User: The target is a DUF2383 domain-containing protein from an unclassified Microbacterium, possibly just one domain of it: MNAQPERDPAKQLVTAKMLVAMFEAQLTEYADMSDHDRENTERGQDLTQRLPGLHQGHTHWTQRVKDLEHHITHTTSDTA

The starting binder is a nanobody: QVQLQESGGGLVQPGGSLRLSCAASGSIADLNIMGWYRQTPGNQRELVATISRSGLPRYADSLKGRFTISRENAENTVYLQMNSLKPEDTAIYYCKYSEYGPNGELIEYWGQGTQVTVSS

Predicted starting complex, target first:
């Protein structure tokens, strides 16, 4: 069974927002940790190693949300 | 660079309410986390509540239900509504702003602190 890329911009937007929320939750968790826990727990060390990827993912999907919202707004208003 | 302006502390009777404010200015990142920490004499600074720019809140378990964090993104301002205040809430409350630099490094800014005193 082959997965096809979702083409509905409204459904793409829901997925993109969910991904933003996923990345944001992990970045928020890390920001809320103490320096001690960041350095001395398995979770803190894991998040530290993954930070560049988490940040890049959040940046990418945040921009995707903005692009999709702009597209949806301009597509629905182009009748004039 | 980010500058923080805290306000709203003071003296209140037990059972009373206060609302703390912290406004961030300067180069504000799209992803930032703002919040409140507090410190009592002889103890380490502890998390009270944080909220991301998208509005995702987090609270210390012991304060759940009495304190509410919110933010107003147009002004980069975070609020802490503190209800049903008890003498044990007496502390210096610090605003914190966190963001991530271009390489994903965590960058933290702290306010100067505002005193909250709950006493009859």
């Amino acid at each position: 069974m082959n997965a096809q890329p979702e083409r509905d911009p409204a459904k793409q937007l829901v997925t993109a927002k969910m991904l933003v929320a996923m990345f944001e939750a992990q970045l928020t968790e890390y920001a809320d940790m103490s320096d001690h826990d960041r350095e001395n727990t398995e979770r803190g060390q894991d998040l530290t190693q993954r930070l560049p990827g988490l940040h890049q993912g959040h940046t990418h999907w945040t921009q995707r949300v903005k692009d999709l919202e702009h597209h949806i707004t301009h597509t629905t208003s182009d009748t004039a | 660079q980010v500058q923080l302006q805290e306000s709203g502390g003071g003296l209140v009777q037990p059972g009373g309410s206060l609302r703390l404010s912290c406004a961030a200015s300067g180069s504000i990142a799209d992803l930032n986390i703002m919040g409140w920490y507090r410190q009592t004499p002889g103890n380490q600074r502890e998390l009270v509540a944080t909220i991301s720019r998208s509005g995702l809140p987090r609270y210390a378990d012991s304060l759940k239900g009495r304190f509410t964090i919110s933010r107003e993104n147009a002004e980069n301002t975070v609020y802490l509504q503190m209800n049903s205040l008890k003498p044990e809430d007496t502390a210096i409350y610090y605003c914190k702003y966190s963001e991530y630099g271009p390489n994903g490094e965590l960058i933290e800014y702290w306010g100067q602190g505002t005193q909250v005193t709950v006493s009859s």

Where do they meet?

Model: On target helices bearing acidic Glu24 and Asp32, basic Arg38, and residues such as Leu27, Tyr30, Ala31, Leu51 and His55. All structures and binding effects here are computed predictions, not experimental measurements. Numbering runs sequentially along each chain rather than by an antibody scheme. Each trial mutates the template, the best nanobody so far, and is compared with it.

User: What does lysine 96 to glutamate, in CDR3, do?

Model: It is predicted to weaken binding greatly. Lys96 hydrogen-bonds to the target's Ala31 backbone, despite sitting near the like-charged target Arg38. Glutamate might seem a better neighbour for arginine, but the variant has no reliable docked position. Lysine's hydrogen bond, which glutamate cannot donate, probably outweighs the repulsion.

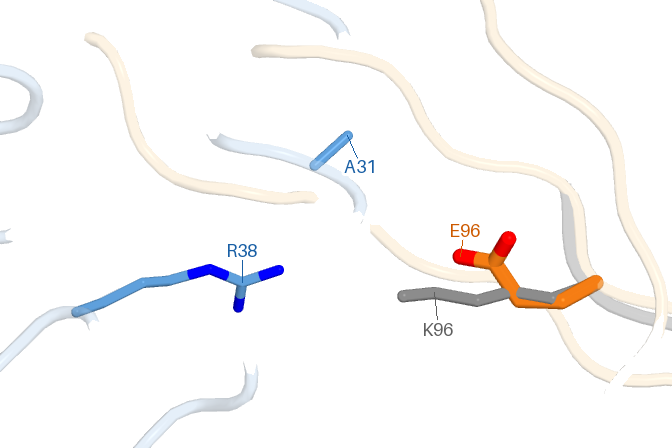
Lysine 96 to glutamate overlaid on the template's pose near target Ala31 and Arg38, with the old side chain gray, the new one orange and target residues blue. Here and below, any dashes link polar atoms that lie close in one sampled model; the text follows the consensus of the predictions, so the two can differ.

User: And leucine 31 to asparagine in CDR1, serine 52 to histidine in CDR2, and glycine 104 to leucine in CDR3?

Model: Together they are predicted to be neutral. Asn31 gives up leucine's packing against target Glu24, Leu27 and His58, and His52 touches Glu24 without serine's hydrogen bond. Meanwhile Leu104 settles against target Leu51, Pro52 and His55, and a few contacts form elsewhere. Gains and losses may cancel, and the template stays.

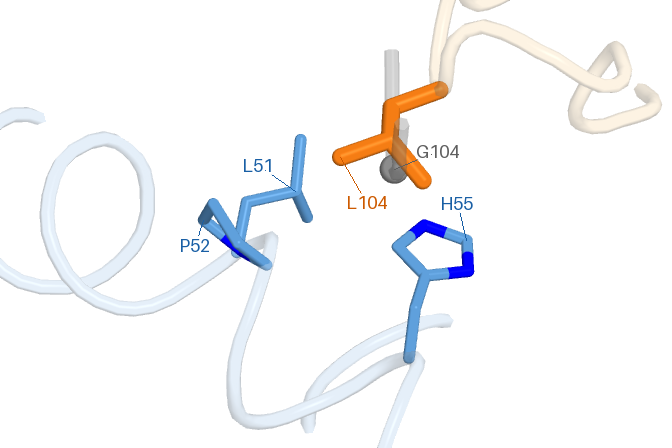
Glycine 104 to leucine beside target Leu51, Pro52 and His55.

User: What about tyrosine 100 to asparagine, in CDR3?

Model: The mutation is predicted to be strongly deleterious. Tyr100 lies against target Leu27, Tyr30, Leu51 and His55 and hydrogen-bonds to the Leu27 backbone. With asparagine, no dependable complex emerges, presumably because a short polar side chain cannot cover this largely hydrophobic patch.

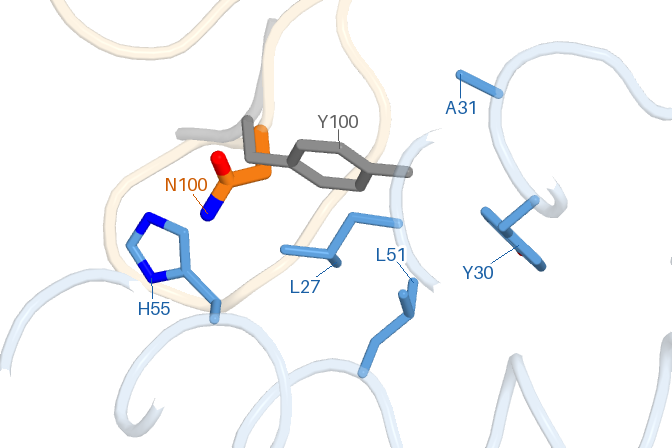
Tyrosine 100 to asparagine overlaid on the template's pose, with target Leu27, Tyr30, Ala31, Leu51 and His55.

User: How does glycine 104 to alanine fare?

Model: It is predicted to strengthen binding, and this becomes the template. Glycine only grazes target Leu51 and His55, whereas alanine rests against both. Its methyl group probably fills a small gap and may also steady CDR3.

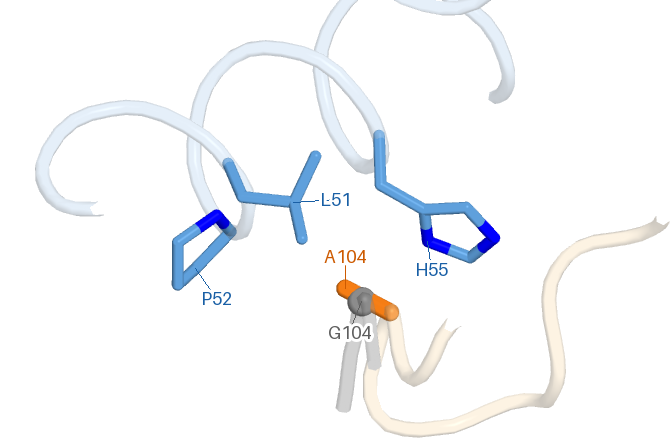
Glycine 104 to alanine beside target Leu51, Pro52 and His55.

User: What of leucine 31 to isoleucine, glycine 55 to leucine in CDR2, and glycine 101 to glutamate in CDR3?

Model: Predicted binding is essentially unchanged, so they are not kept. Ile31 trades target Glu24 and Leu27 for His55 while retaining His58. Binder position 55 has no lasting contact either way. Glu101 preserves glycine's hydrogen bond to target His55, which comes from the binder's backbone and needs no particular side chain.

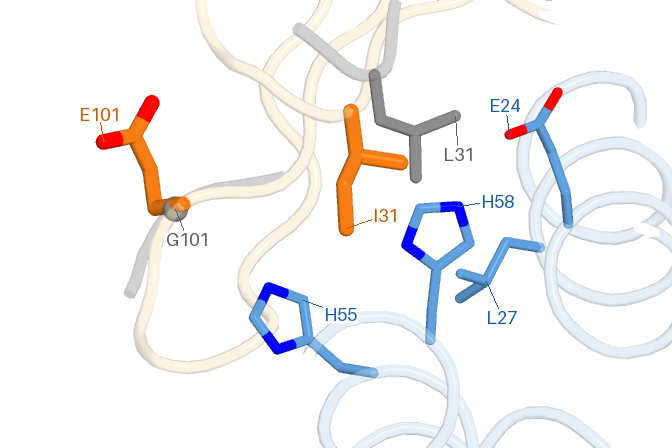
Leucine 31 to isoleucine and glycine 101 to glutamate, with target Glu24, Leu27, His55 and His58.

User: And serine 54 to glycine, in CDR2?

Model: This is predicted to be neutral, leaving the template as it is. Serine's hydrogen bond to target Glu24 gives way to a faint contact. That bond seems dispensable, perhaps because the binder's Ser52 also engages Glu24.

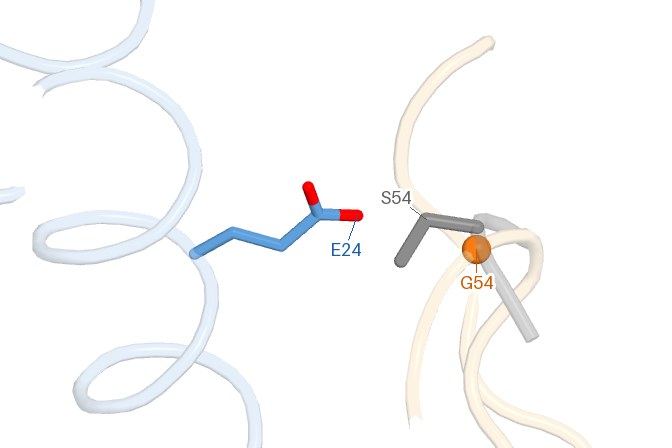
Serine 54 to glycine beside target Glu24.

User: What happens with threonine 50 to isoleucine in CDR2, plus serine 98 to glycine and glutamate 108 to aspartate in CDR3?

Model: The combination is predicted to weaken binding severely. In the template, Thr50 hydrogen-bonds to target Asp32, Ser98 brushes target Ala31, and Glu108 forms a salt bridge with target Arg38. The variant has no trustworthy placement. Isoleucine lacks the hydroxyl and aspartate has less reach, but the trial cannot assign blame.

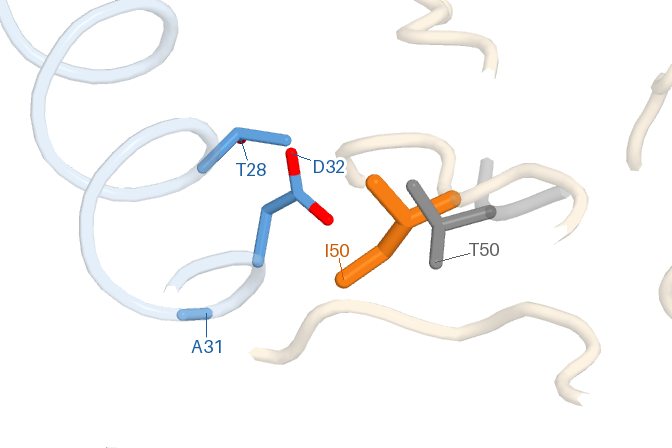
Threonine 50 to isoleucine near target Thr28, Ala31 and Asp32.

User: What does tyrosine 100 to asparagine do now that Ala104 is present?

Model: Again it is predicted to be strongly deleterious. No convincing complex forms without the ring that spans target Leu27, Tyr30, Leu51 and His55. The alanine's packing apparently cannot compensate.

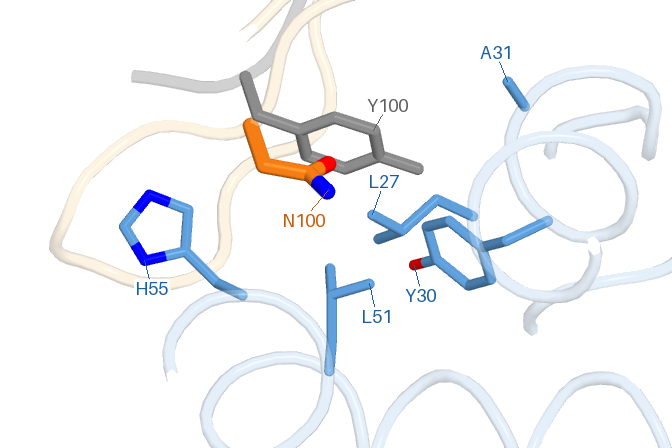
Tyrosine 100 to asparagine, with target Leu27, Tyr30, Ala31, Leu51 and His55.

User: How about isoleucine 33 to leucine in CDR1, with tyrosine 100 to histidine and leucine 106 to aspartate in CDR3?

Model: These are predicted to weaken binding greatly. In the template, Ile33 meets target Thr28, Tyr100 covers its patch, and Leu106 leans on target Tyr30 and Ala31. The variant cannot be placed with confidence. A smaller ring and a charge against nonpolar surface are both plausible causes, though neither is isolated.

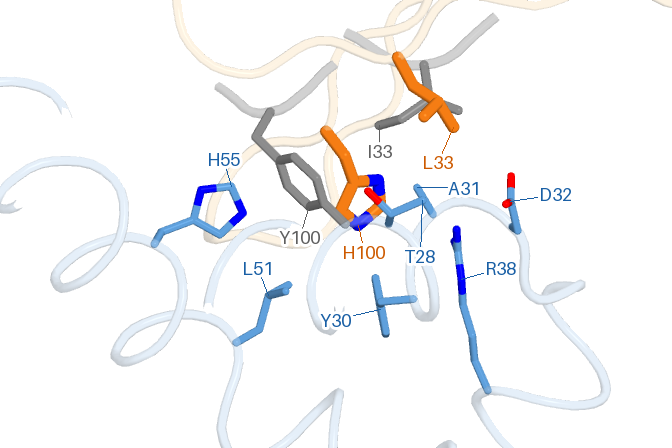
Tyrosine 100 to histidine and isoleucine 33 to leucine, with target residues including Thr28, Tyr30, Leu51 and His55.

User: And leucine 31 to asparagine, glycine 101 to serine and leucine 106 to isoleucine?

Model: The set is predicted to be highly deleterious. Asn31 loses leucine's packing and only skims target His55 and His58. Ser101 keeps the backbone bond to His55, and Ile106 keeps target Tyr30 and Ala31 while adding Arg38. These contacts do not explain so large a drop, especially as Asn31 also appears in a neutral combination.

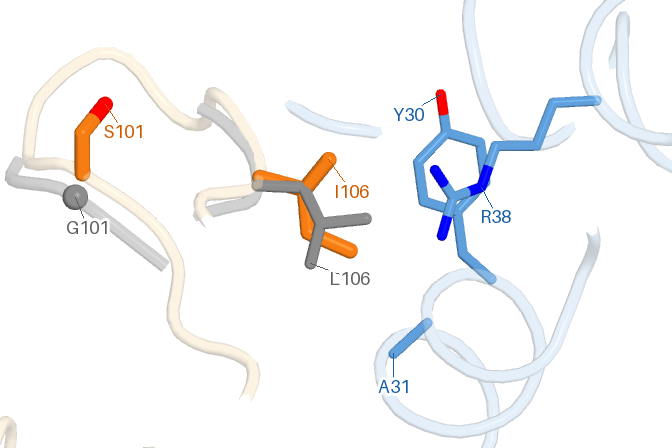
Leucine 106 to isoleucine and glycine 101 to serine, with target Tyr30, Ala31 and Arg38.

User: What about tyrosine 100 to glutamine?

Model: It is predicted to weaken binding sharply. Tyrosine's contacts around target Leu27 and Leu51 give way to no reliable arrangement. Glutamine is longer than asparagine and can hydrogen-bond, which suggests that the missing ingredient is a broad aromatic surface.

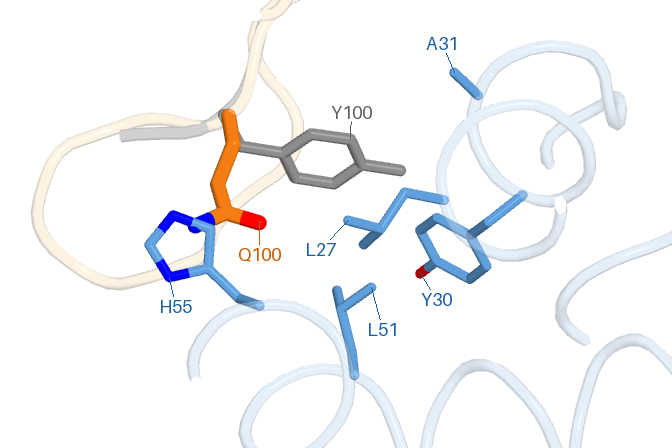
Tyrosine 100 to glutamine overlaid on the template's pose, with target Leu27, Tyr30, Ala31, Leu51 and His55.

User: And arginine 53 to glycine, in CDR2?

Model: The predicted effect is neutral, and the template stands. Either residue makes only glancing contact with target Glu24, so arginine's charge seems to add little. The binder's Leu31 also slips off target Leu27 without evident cost.

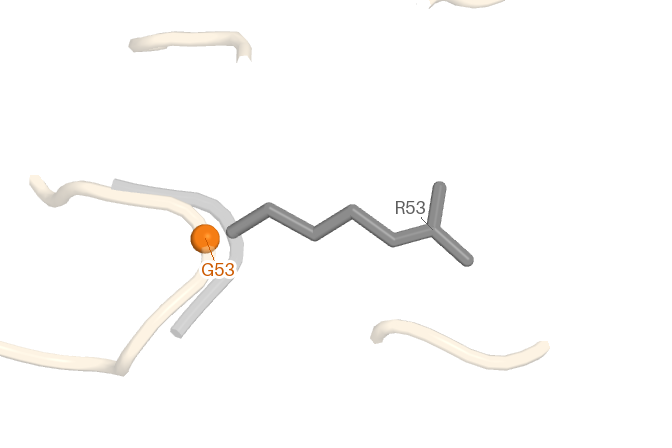
Arginine 53 to glycine, with no target residue close enough to draw.

User: What comes of serine 54 to glycine and leucine 56 to isoleucine in CDR2, with isoleucine 107 to threonine in CDR3?

Model: The trio is predicted to be beneficial, and all three enter the template. Gly54 replaces serine's hydrogen bond to target Glu24 with one from its own backbone. Leu56 has no stable contact in the outgoing template, whereas Ile56 nestles against target Ala21, Glu24 and Ala25. Position 107 stays clear of the target.

Elsewhere, the binder's Arg58 gains packing against target Thr28 and Glu29, its Tyr100 gains Ala31, and its Leu31 loses Leu27. Since Gly54 alone is neutral, isoleucine's fit against the small alanines is a plausible explanation, but the mutations may act together.

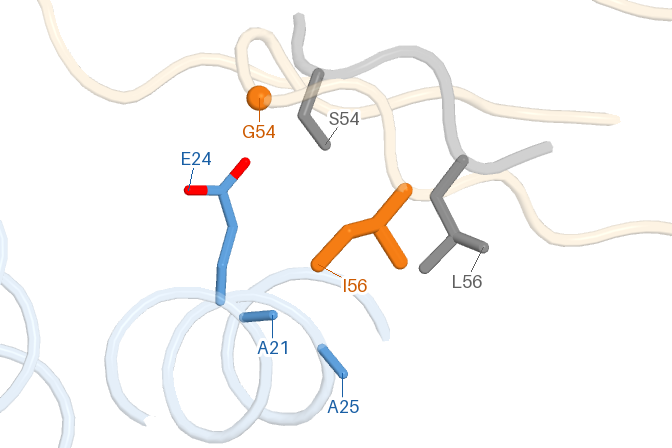
Leucine 56 to isoleucine and serine 54 to glycine, with target Ala21, Glu24 and Ala25.

User: What about aspartate 30 to serine and leucine 31 to isoleucine in CDR1, with glutamate 105 to arginine in CDR3?

Model: They are predicted to be neutral and are not carried forward. Positions 30 and 105 make no sustained contact before or after, which may be why their charges can change. Ile31 keeps target His58 but loses Glu24, and the binder's Tyr100 loses its packing against target His55.

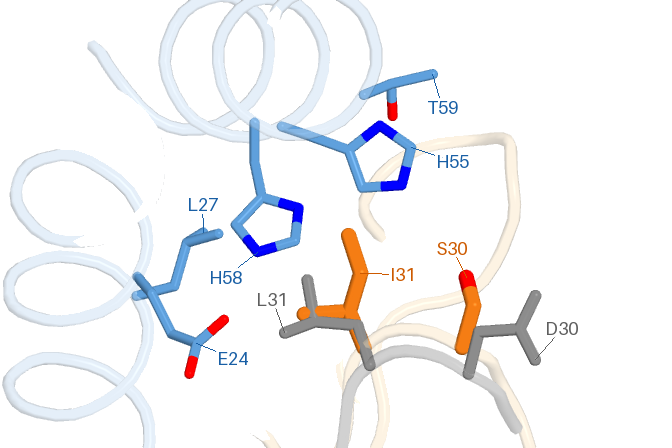
Leucine 31 to isoleucine and aspartate 30 to serine, with target Glu24, Leu27, His55, His58 and Thr59.

User: And leucine 31 to phenylalanine, threonine 50 to tyrosine and lysine 96 to leucine?

Model: This is predicted to weaken binding drastically. The template's Leu31 touches target Glu24 and His58, while Thr50 and Lys96 hydrogen-bond to target Asp32 and the Ala31 backbone. The variant finds no credible binding position. The larger rings may crowd the interface, and leucine cannot supply lysine's bond, but their effects are inseparable here.

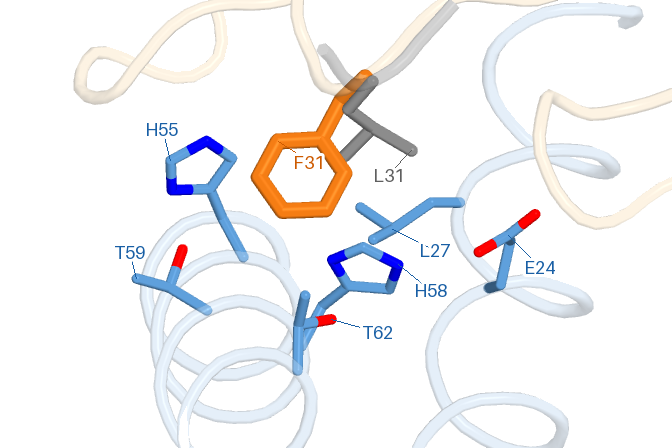
Leucine 31 to phenylalanine overlaid on the template's pose, with target residues including Glu24, Leu27, His55 and His58.

User: How does arginine 53 to glycine fare on this template?

Model: Once more it is predicted to be neutral, and it is not kept. Position 53 remains at the fringe of target Glu24, and the binder's Leu31 loses its packing against that residue. Neither contact appears decisive.

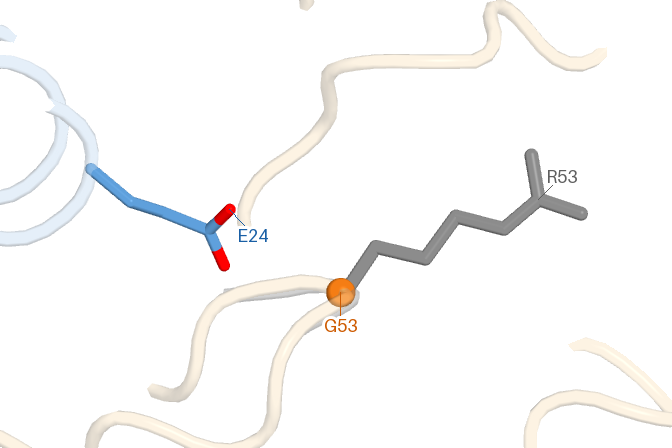
Arginine 53 to glycine near target Glu24.

User: What of aspartate 30 to serine, proline 57 to threonine in CDR2, and glycine 101 to glutamate?

Model: Predicted binding stays about level, so the template is retained. Positions 30 and 57 remain without steady target contacts, and Glu101 again preserves the backbone bond to target His55. The interface probably makes little use of these side chains.

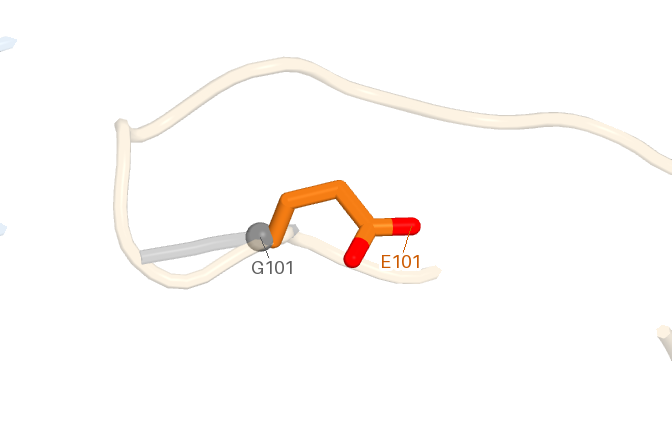
Glycine 101 to glutamate, with no target residue close enough to draw.

User: Which design is best overall?

Model: The one carrying glycine 104 to alanine, serine 54 to glycine, leucine 56 to isoleucine and isoleucine 107 to threonine. It is predicted to bind far better than the starting nanobody, with a confidently modelled interface.

Its sequence is: QVQLQESGGGLVQPGGSLRLSCAASGSIADLNIMGWYRQTPGNQRELVATISRGGIPRYADSLKGRFTISRENAENTVYLQMNSLKPEDTAIYYCKYSEYGPNAELTEYWGQGTQVTVSS

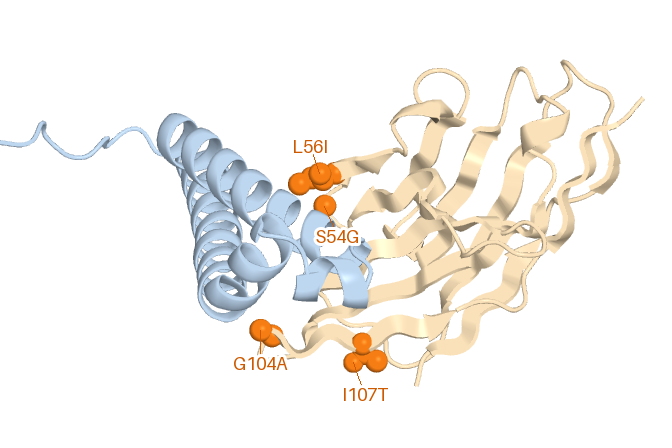
The whole final complex, with the target pale blue, the binder pale orange and side chains that differ from the start as orange spheres.

User: What does this target want from a binder?

Model: The predictions favor tyrosine at binder position 100, over the target's Leu27, Leu51 and His55 patch, and lysine at 96, donating a hydrogen bond to the target's Ala31 backbone. Alanine at 104 adds useful packing beside target His55. Isoleucine at 56, against target Ala21 and Ala25, is favored alongside Gly54 and Thr107.

With less direct evidence, they favor keeping the binder's Thr50 and Arg58 as polar partners for target Asp32, its Glu108 for target Arg38, and its hydrophobic Ile33 and Leu106 against the surface around target Ala31. Binder positions 30, 53, 55, 57 and 105 appear permissive. The predictions argue against smaller polar residues at 100 and an acid at 96, and more tentatively against larger or nonpolar replacements at 50 and a charge at 106.